# Nanobody substitutions against a viral endolysin

Target endolysin: MSSLMCMALVIFSEARGEPLKGKQAVAEVVATRSIEWNKDVCGVIYQKGQFTGIRNVKPPKEGTPARKEWEDCHAIAKKYVHDEKAVTKYKVKRPTNFTNRALYFNRGSSCSNGNYKITKIGNHVFCR

Starting nanobody, numbered sequentially along the chain: QVQLVQSGGGLVQAGGSLRLSCAASVRDFSDLQIGWYRQAPGKQRELVADIGIGGRPFYADSGKGRFTISRDNAKNTVYLQMNRLKPEDTAVYYCHARDPGRPGNTAWGQGTQVTVSS

Predicted complex (target, then binder):
Amino acid sequence: MSSLMCMALVIFSEARGEPLKGKQAVAEVVATRSIEWNKDVCGVIYQKGQFTGIRNVKPPKEGTPARKEWEDCHAIAKKYVHDEKAVTKYKVKRPTNFTNRALYFNRGSSCSNGNYKITKIGNHVFCR
Amino acid sequence: QVQLVQSGGGLVQAGGSLRLSCAASVRDFSDLQIGWYRQAPGKQRELVADIGIGGRPFYADSGKGRFTISRDNAKNTVYLQMNRLKPEDTAVYYCHARDPGRPGNTAWGQGTQVTVSS
């Protein structure tokens, strides 16, 4: 599975109903983890105990009600992943910095596990 | 299981400096995210700084400007250099290790008292 597909799946799974900035913030967390934990995008997303809801998520078929939301997430994901053939140290891009290198997020206004609150965007709080 | 041993705290006058150390008892030290937290009496524990696999530091607002976090992978040790200390920096300082590859596998150091006199 490509880094682009993995990024699109996590945005769709975690933020499909969030505003643009909220979707971008989820992409930022994945990209930051990829760099700081030295893992490719799919390795970050399918890490045991992380993003557990993504296992049952597939791209919606064309003509279904969710297809537009998928296409929006896929278009955003393109901004955070290099072309597969690009020669780069990391496969991710970081065109935005709304989350100030957040490594975690959860729904609500307070960070789980005593993590440091950075900002709230949409329905998620972004944490480190 | 990661064990963390801290050293370097104590009493210092305002304007002084201290260096805290956090030594880890693990072979995959370079794979850990390690941070310094502090807790003043009657307050919640707060992040000061952390440092990850690539060695790039992150500073919470409490740690910006006067504090420097660094890691020495050969010695399995993370340091917090604290300069121009102020009485409000008085707290118990804890190091914390998180293994990104093993969710929920975390460890705390025993804590070290830093007291800054006016």
């Amino acid at each position: 599975m490509s880094s682009l597909m993995c990024m699109a799946l996590v945005i769709f799974s975690e933020a499909r109903g969030e505003p643009l900035k909220g979707k971008q913030a989820v992409a930022e967390v994945v990209a930051t983890r990829s760099i700081e934990w030295n893992k490719d995008v799919c390795g970050v997303i399918y890490q045991k105990g992380q993003f557990t809801g993504i296992r049952n998520v597939k791209p919606p078929k064309e003509g279904t009600p969710a297809r537009k939301e998928w296409e929006d997430c896929h278009a955003i994901a393109k901004k955070y992943v290099h072309d597969e053939k690009a020669v780069t140290k990391y496969k991710v891009k970081r065109p935005t910095n709304f989350t100030n290198r957040a490594l975690y997020f959860n729904r609500g206004s307070s960070c789980s596990n005593g993590n440091y609150k950075i900002t709230k965007i949409g329905n998620h709080v972004f944490c480190r | 299981q990661v064990q963390l041993v801290q050293s370097g705290g104590g009493l210092v006058q305002a304007g002084g400096s201290l260096r805290l150390s956090c030594a880890a008892s693990v072979r995959d030290f370079s794979d850990l995210q390690i941070g310094w937290y502090r807790q003043a009496p009657g307050k919640q524990r707060e992040l000061v700084a952390d440092i990850g696999i690539g060695g790039r530091p992150f500073y919470a607002d409490s740690g910006k400007g006067r504090f420097t976090i660094s890691r020495d992978n050969a010695k399995n040790t993370v340091y917090l250099q604290m300069n121009r200390l102020k009485p409000e920096d008085t707290a118990v300082y804890y190091c914390h290790a998180r293994d990104p590859g093993r969710p929920g596998n975390t460890a705390w150091g025993q804590g070290t008292q830093v007291t800054v006199s006016s």

All structures and binding effects here are computed, not measured, and may be mistaken.

## F58I+P100L

Problem: In the model, does F58I+P100L tighten or loosen the complex?

Solution: It loosens the modelled complex greatly, so the starting sequence stays. In the parent, CDR2's F58 rests against target N100, R101, Y116 and R128, while CDR3's P100 touches target W37 and makes a backbone hydrogen bond to Q47. The candidate has no reliable pose, so either lost ring could be responsible.

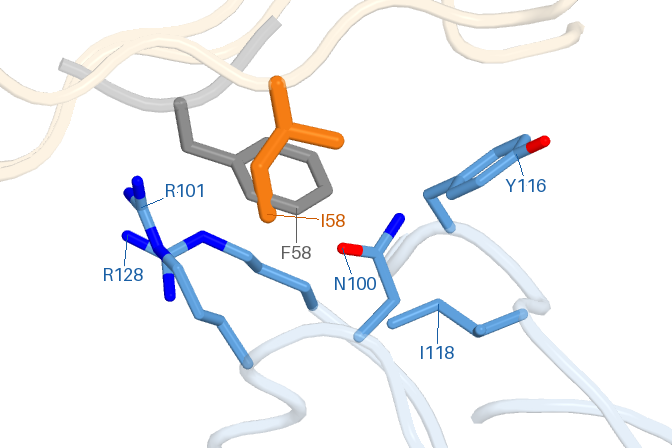
F58I by target N100, R101, Y116, I118 and R128, with the old side chain gray, the new one orange and target residues blue. Dashes in these pictures mark polar contacts in a single prediction; the description keeps to bonds found in a majority of the models.

## G52S+R98L

Problem: Would G52S+R98L be predicted to mature affinity?

Solution: Yes, predicted affinity rises, and this becomes the parent sequence. In CDR2, S52 grazes target E36, where glycine made no stable contact. In CDR3, R98's hydrogen bonds to target Y104 and N115 give way to leucine's light touch on W37 and Y104. Leucine may suit these aromatic neighbours, though such faint contacts explain little.

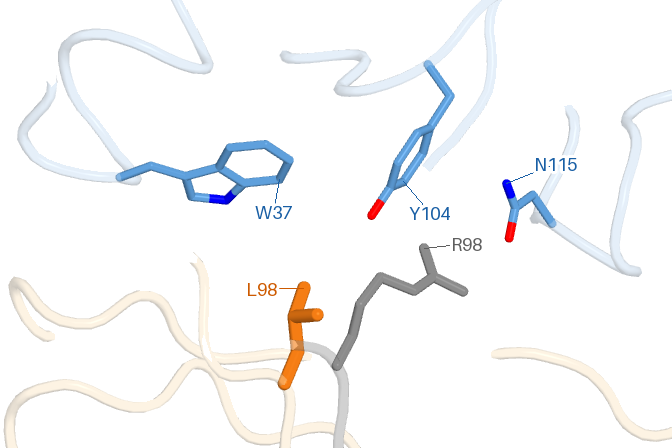
R98L by target W37, Y104 and N115.

## S52Y+I53N

Problem: How would S52Y+I53N change the modelled interaction?

Solution: It would weaken it, and the parent is kept. Y52 lies against E36 and W37 on a target helix, but N53 loses isoleucine's hold on both, and the pose shifts. Tyrosine may be too bulky, or asparagine too polar.

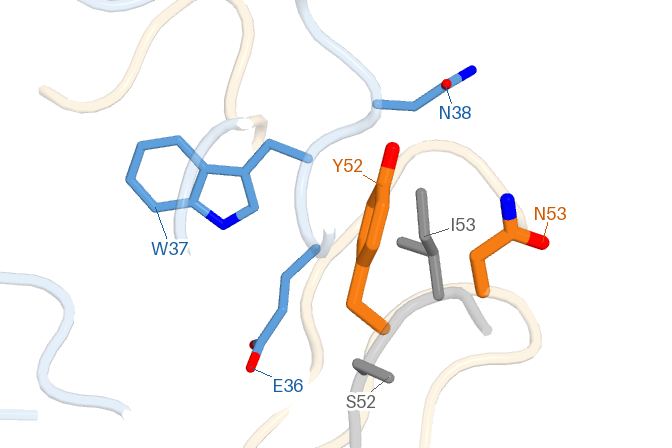
S52Y+I53N by target E36, W37 and N38.

## L98E+P100S

Problem: How does L98E+P100S rate for predicted binding?

Solution: Very harmful, most likely, so it is dropped. E98 hydrogen-bonds to target Y104 and S100 keeps proline's contacts, but binder I53 loses target E36, and binder D61 loses its backbone bond to target Y116. A charge near aromatic rings or a more flexible CDR3 may be the cost.

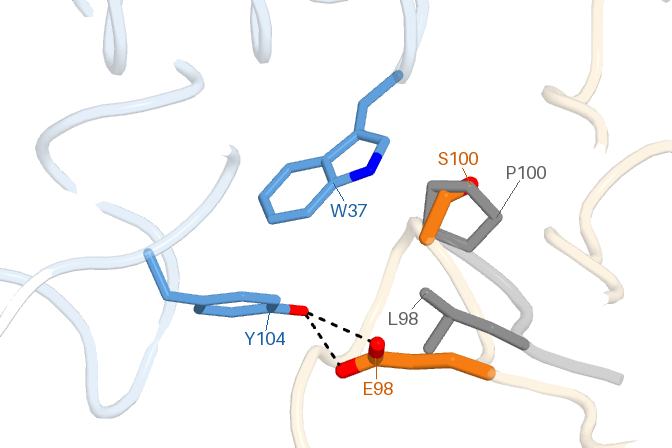
L98E+P100S by target W37 and Y104.

## D50N+R56P

Problem: If the parent sequence acquires D50N+R56P, which way does predicted binding move?

Solution: Probably nowhere, and the parent stands. In CDR2, D50's salt bridge to target R128 becomes a hydrogen bond. Proline removes a positive charge near target R94 and R101, still touches R101 and adds a backbone bond to it. Reduced repulsion may offset the lost bridge.

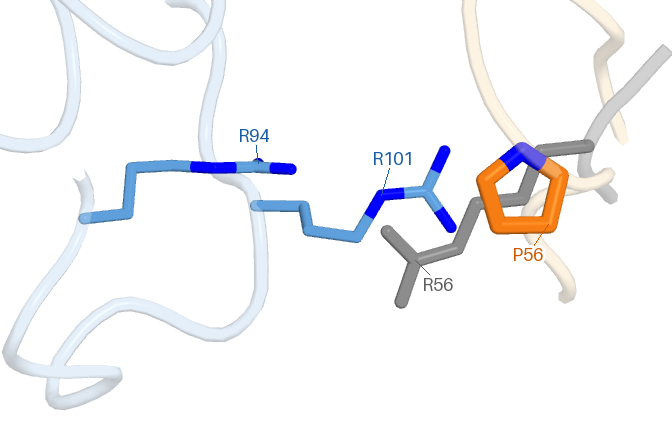
R56P by target R94 and R101.

## D50S+R56Q

Problem: Does D50S+R56Q tighten or loosen the computed complex?

Solution: It loosens the computed complex and is set aside. S50 only brushes target R128, and Q56 leaves target R101 for E36. The pose shifts, with binder Q33 bonding to target Y104 instead of W37. The salt bridge may have helped position the binder.

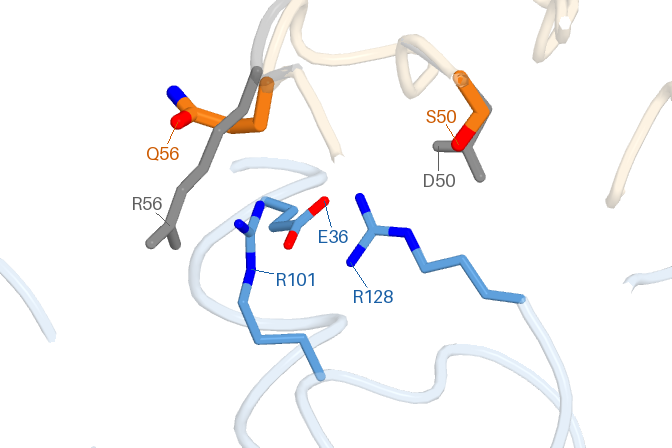
D50S+R56Q by target E36, R101 and R128, with the old binder laid onto the new pose.

## S52G+R56Y

Problem: Is S52G+R56Y expected to be affinity-maturing?

Solution: No, it erodes predicted affinity, so the parent remains. Both G52 and its neighbour I53 lose touch with target E36, while Y56 sits on target I35 instead of R101. Removing the repelling charge apparently fails to cover these losses.

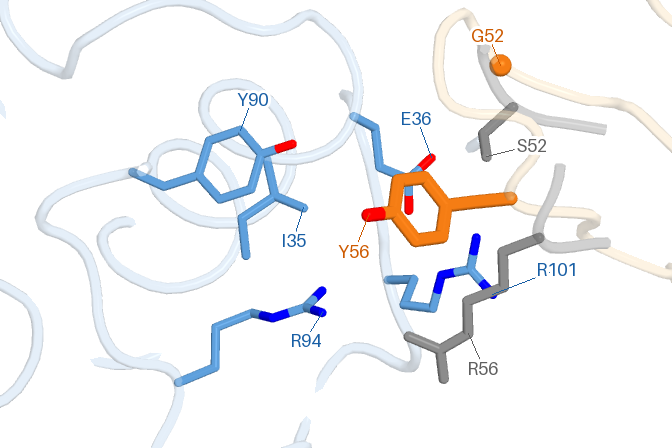
S52G+R56Y by target I35, E36, Y90, R94 and R101.

## I53V+F58Y

Problem: What would I53V+F58Y do to the predicted interaction?

Solution: It would weaken it, and neither substitution is kept. V53 swaps packing on target E36 and W37 for a backbone bond to E36. Y58 bonds to the backbone of target N100 but loses Y116 and I118, suggesting that its hydroxyl draws the ring away from these hydrophobic strand residues.

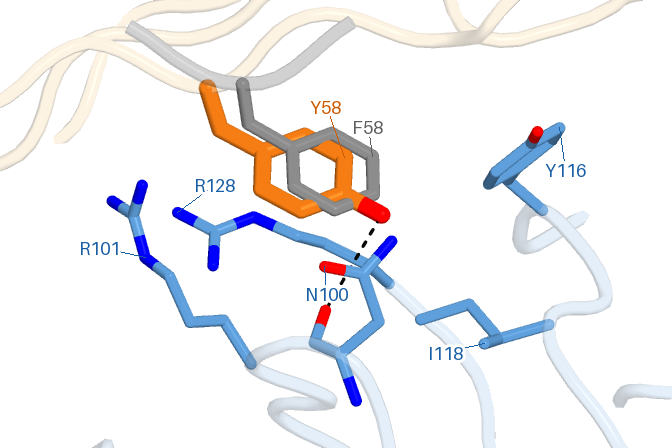
F58Y by target N100, R101, Y116, I118 and R128.

## I53V+G101R

Problem: How should I53V+G101R be rated for modelled binding?

Solution: Neutral, most likely, leaving the parent in place. V53 merely skims target E36. In CDR3, glycine's faint contacts with target K39 and Q47 become a backbone bond to Q47. Unless arginine compensates, valine is tolerated, which points to F58Y as the previous candidate's problem.

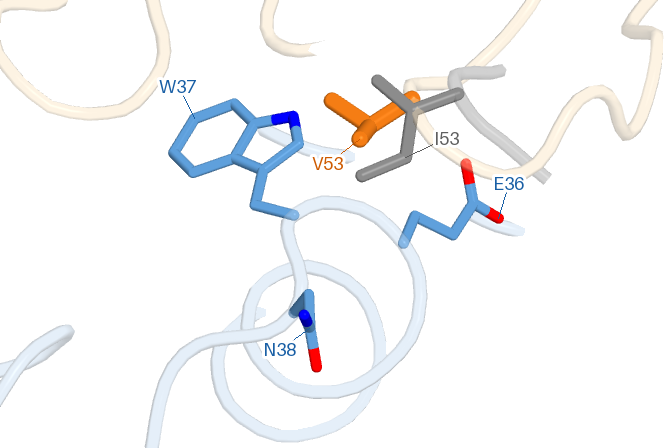
I53V by target E36, W37 and N38.

## D50G+F58M

Problem: With D50G+F58M, which direction would computed binding take?

Solution: Downward, most likely, so the parent continues. G50 cannot bridge to target R128, and M58 keeps target Y116, I118 and R128 but loses N100 and R101. The binder adopts a different pose, perhaps because two anchors change together.

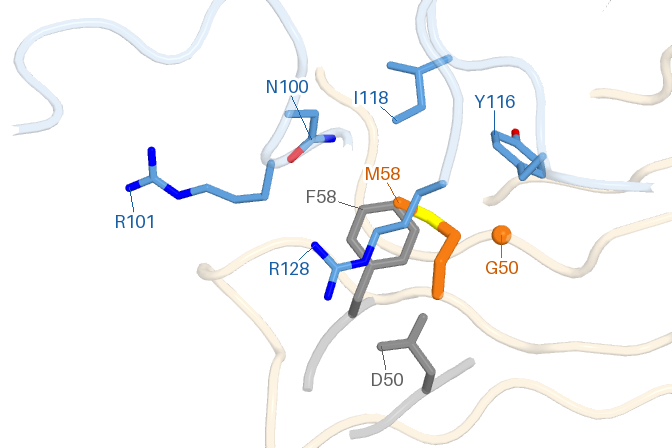
D50G+F58M by target N100, R101, Y116, I118 and R128.

## D50T+R56D

Problem: In the model, is the complex tighter or looser with D50T+R56D?

Solution: The modelled complex is much looser, and the candidate is discarded. T50 reduces the salt bridge with target R128 to a hydrogen bond. D56 might seem a match for the target's arginines, yet it only grazes I35 and R101. Aspartate may be too short to pair with them.

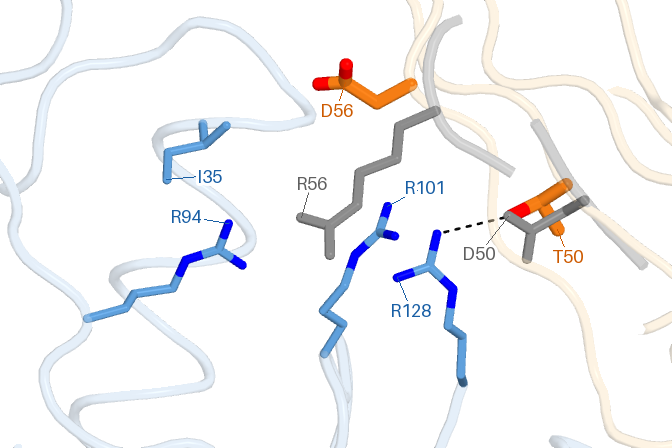
D50T+R56D by target I35, R94, R101 and R128.

## S52A+F58Y

Problem: Would S52A+F58Y count as affinity-maturing in the model?

Solution: No, predicted affinity falls sharply, and the parent is retained. A52 contacts target E36 as binder I53 loses it. Y58 again trades target Y116 and I118 for a bond to N100, adding to the suspicion that this hydrogen bond is a poor exchange.

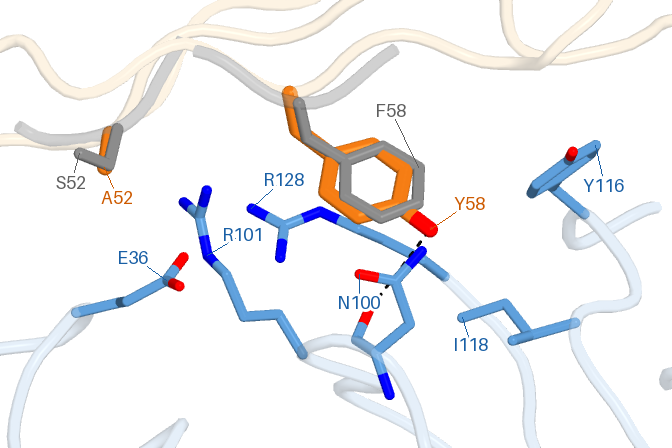
S52A+F58Y by target E36, N100, R101, Y116, I118 and R128.

## R56L+P103V

Problem: How would R56L+P103V alter the computed interaction?

Solution: It would strengthen it, and this becomes the parent sequence. L56 keeps the packing on target R101 without bringing a positive charge near R94 and R101. In CDR3, V103 touches target Q47 as proline did. Relieving repulsion while retaining contact is a plausible cause, though valine may contribute.

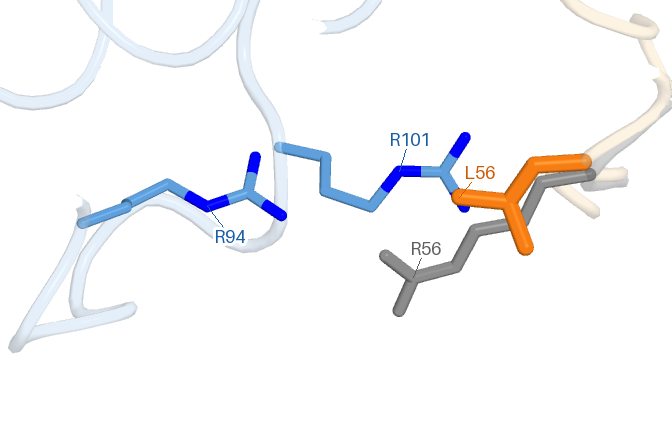
R56L by target R94 and R101.

## I53L+L98G

Problem: What rating does I53L+L98G earn for predicted binding?

Solution: Harmful, most likely, so it is not adopted. L53 meets target W37 just as isoleucine did, but G98 gives up the parent leucine's contact with that ring. The lost hydrophobic cover looks the likelier cause.

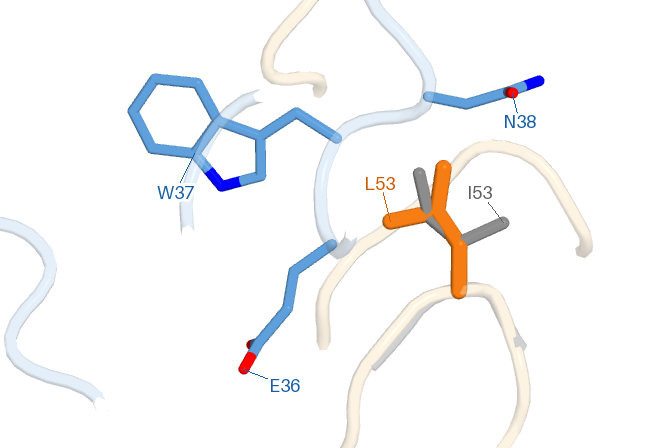
I53L by target E36, W37 and N38.

## L56E+P100M

Problem: Suppose the parent sequence gains L56E+P100M: where does modelled binding go?

Solution: Far downward, most likely, and the parent holds. E56 forms a salt bridge with target R101 but also approaches the negative E36. M100 still touches target W37 but loses the backbone bond to Q47, and binder Q33 and L98 both lose W37. Proline may have been holding CDR3 in shape.

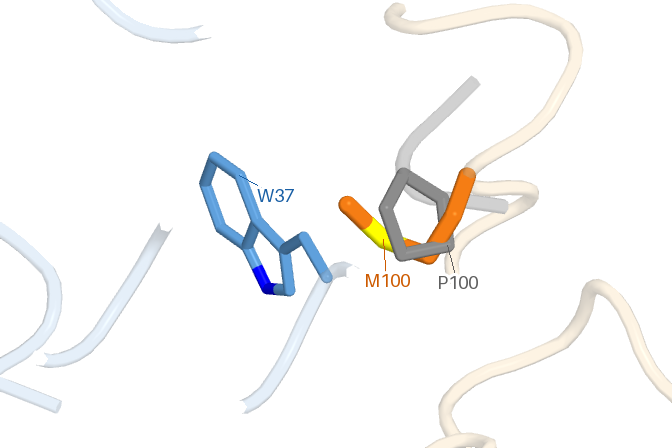
P100M by target W37.

## I53P+L56Y

Problem: Does I53P+L56Y tighten or loosen the predicted complex?

Solution: Neither; the predicted complex is about as tight, so the parent stays. P53 maintains contact with target W37, while Y56 moves from target R101 to I35 and E36. Binder V103 gains target Q50 as binder L98 loses W37, and these exchanges may cancel.

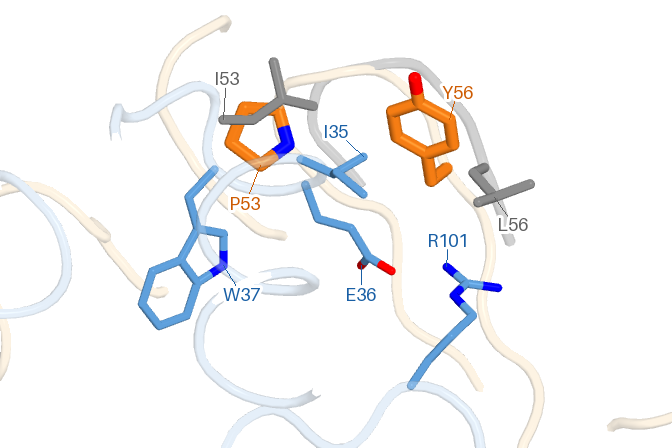
I53P+L56Y by target I35, E36, W37 and R101.

## I34M+I53L

Problem: Is I34M+I53L predicted to mature affinity?

Solution: Yes, it improves predicted affinity and is carried forward. CDR1 position 34 has no lasting target contact before or after, and L53 preserves the packing on target W37. Binder D50 now also packs against target R128. Methionine may act indirectly within the nanobody, but the contacts do not settle the cause.

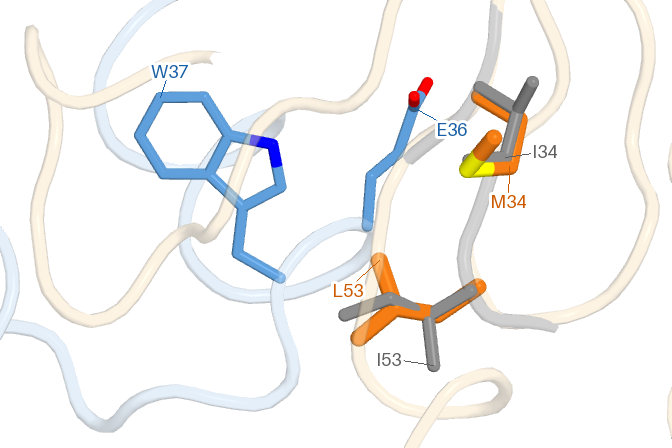
I34M+I53L by target E36 and W37.

## The resulting design

The best design overall combines I34M+G52S+I53L+R56L+R98L+P103V. It is predicted to bind far better than the start, with a confidently modelled interface.

Final sequence: QVQLVQSGGGLVQAGGSLRLSCAASVRDFSDLQMGWYRQAPGKQRELVADISLGGLPFYADSGKGRFTISRDNAKNTVYLQMNRLKPEDTAVYYCHALDPGRVGNTAWGQGTQVTVSS

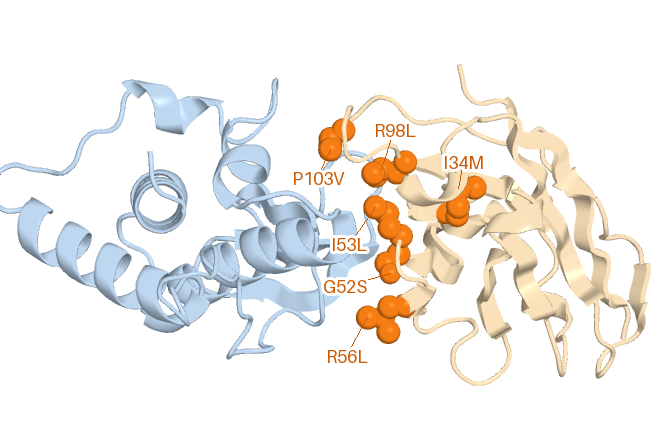
The final complex, with the target pale blue, the binder pale orange and side chains that differ from the start as orange spheres.

## What this target wants

Because substitutions came in pairs, preferences at single positions are inferences.

Around target W37, the predictions favor nonpolar side chains: leucine at binder 53 and 98, proline at 100 and valine at 103, with Q33 supplying a hydrogen bond. The binder's backbone at 100 and 101 bonds to target Q47, and a small serine at 52 fits beside target E36.

On the target's strands, they favor binder F58 against Y116, I118 and R128, with D50 forming a salt bridge to R128. Framework residues L47, A60 and D61 also engage target Y116. Beside target R101, an uncharged residue such as leucine suits binder 56.

The predictions argue against replacing binder F58 or P100, putting an acid at 56 or 98, or shrinking 50 or 98 to glycine. A new hydrogen bond or salt bridge is no assurance of better predicted binding, especially when existing packing is lost.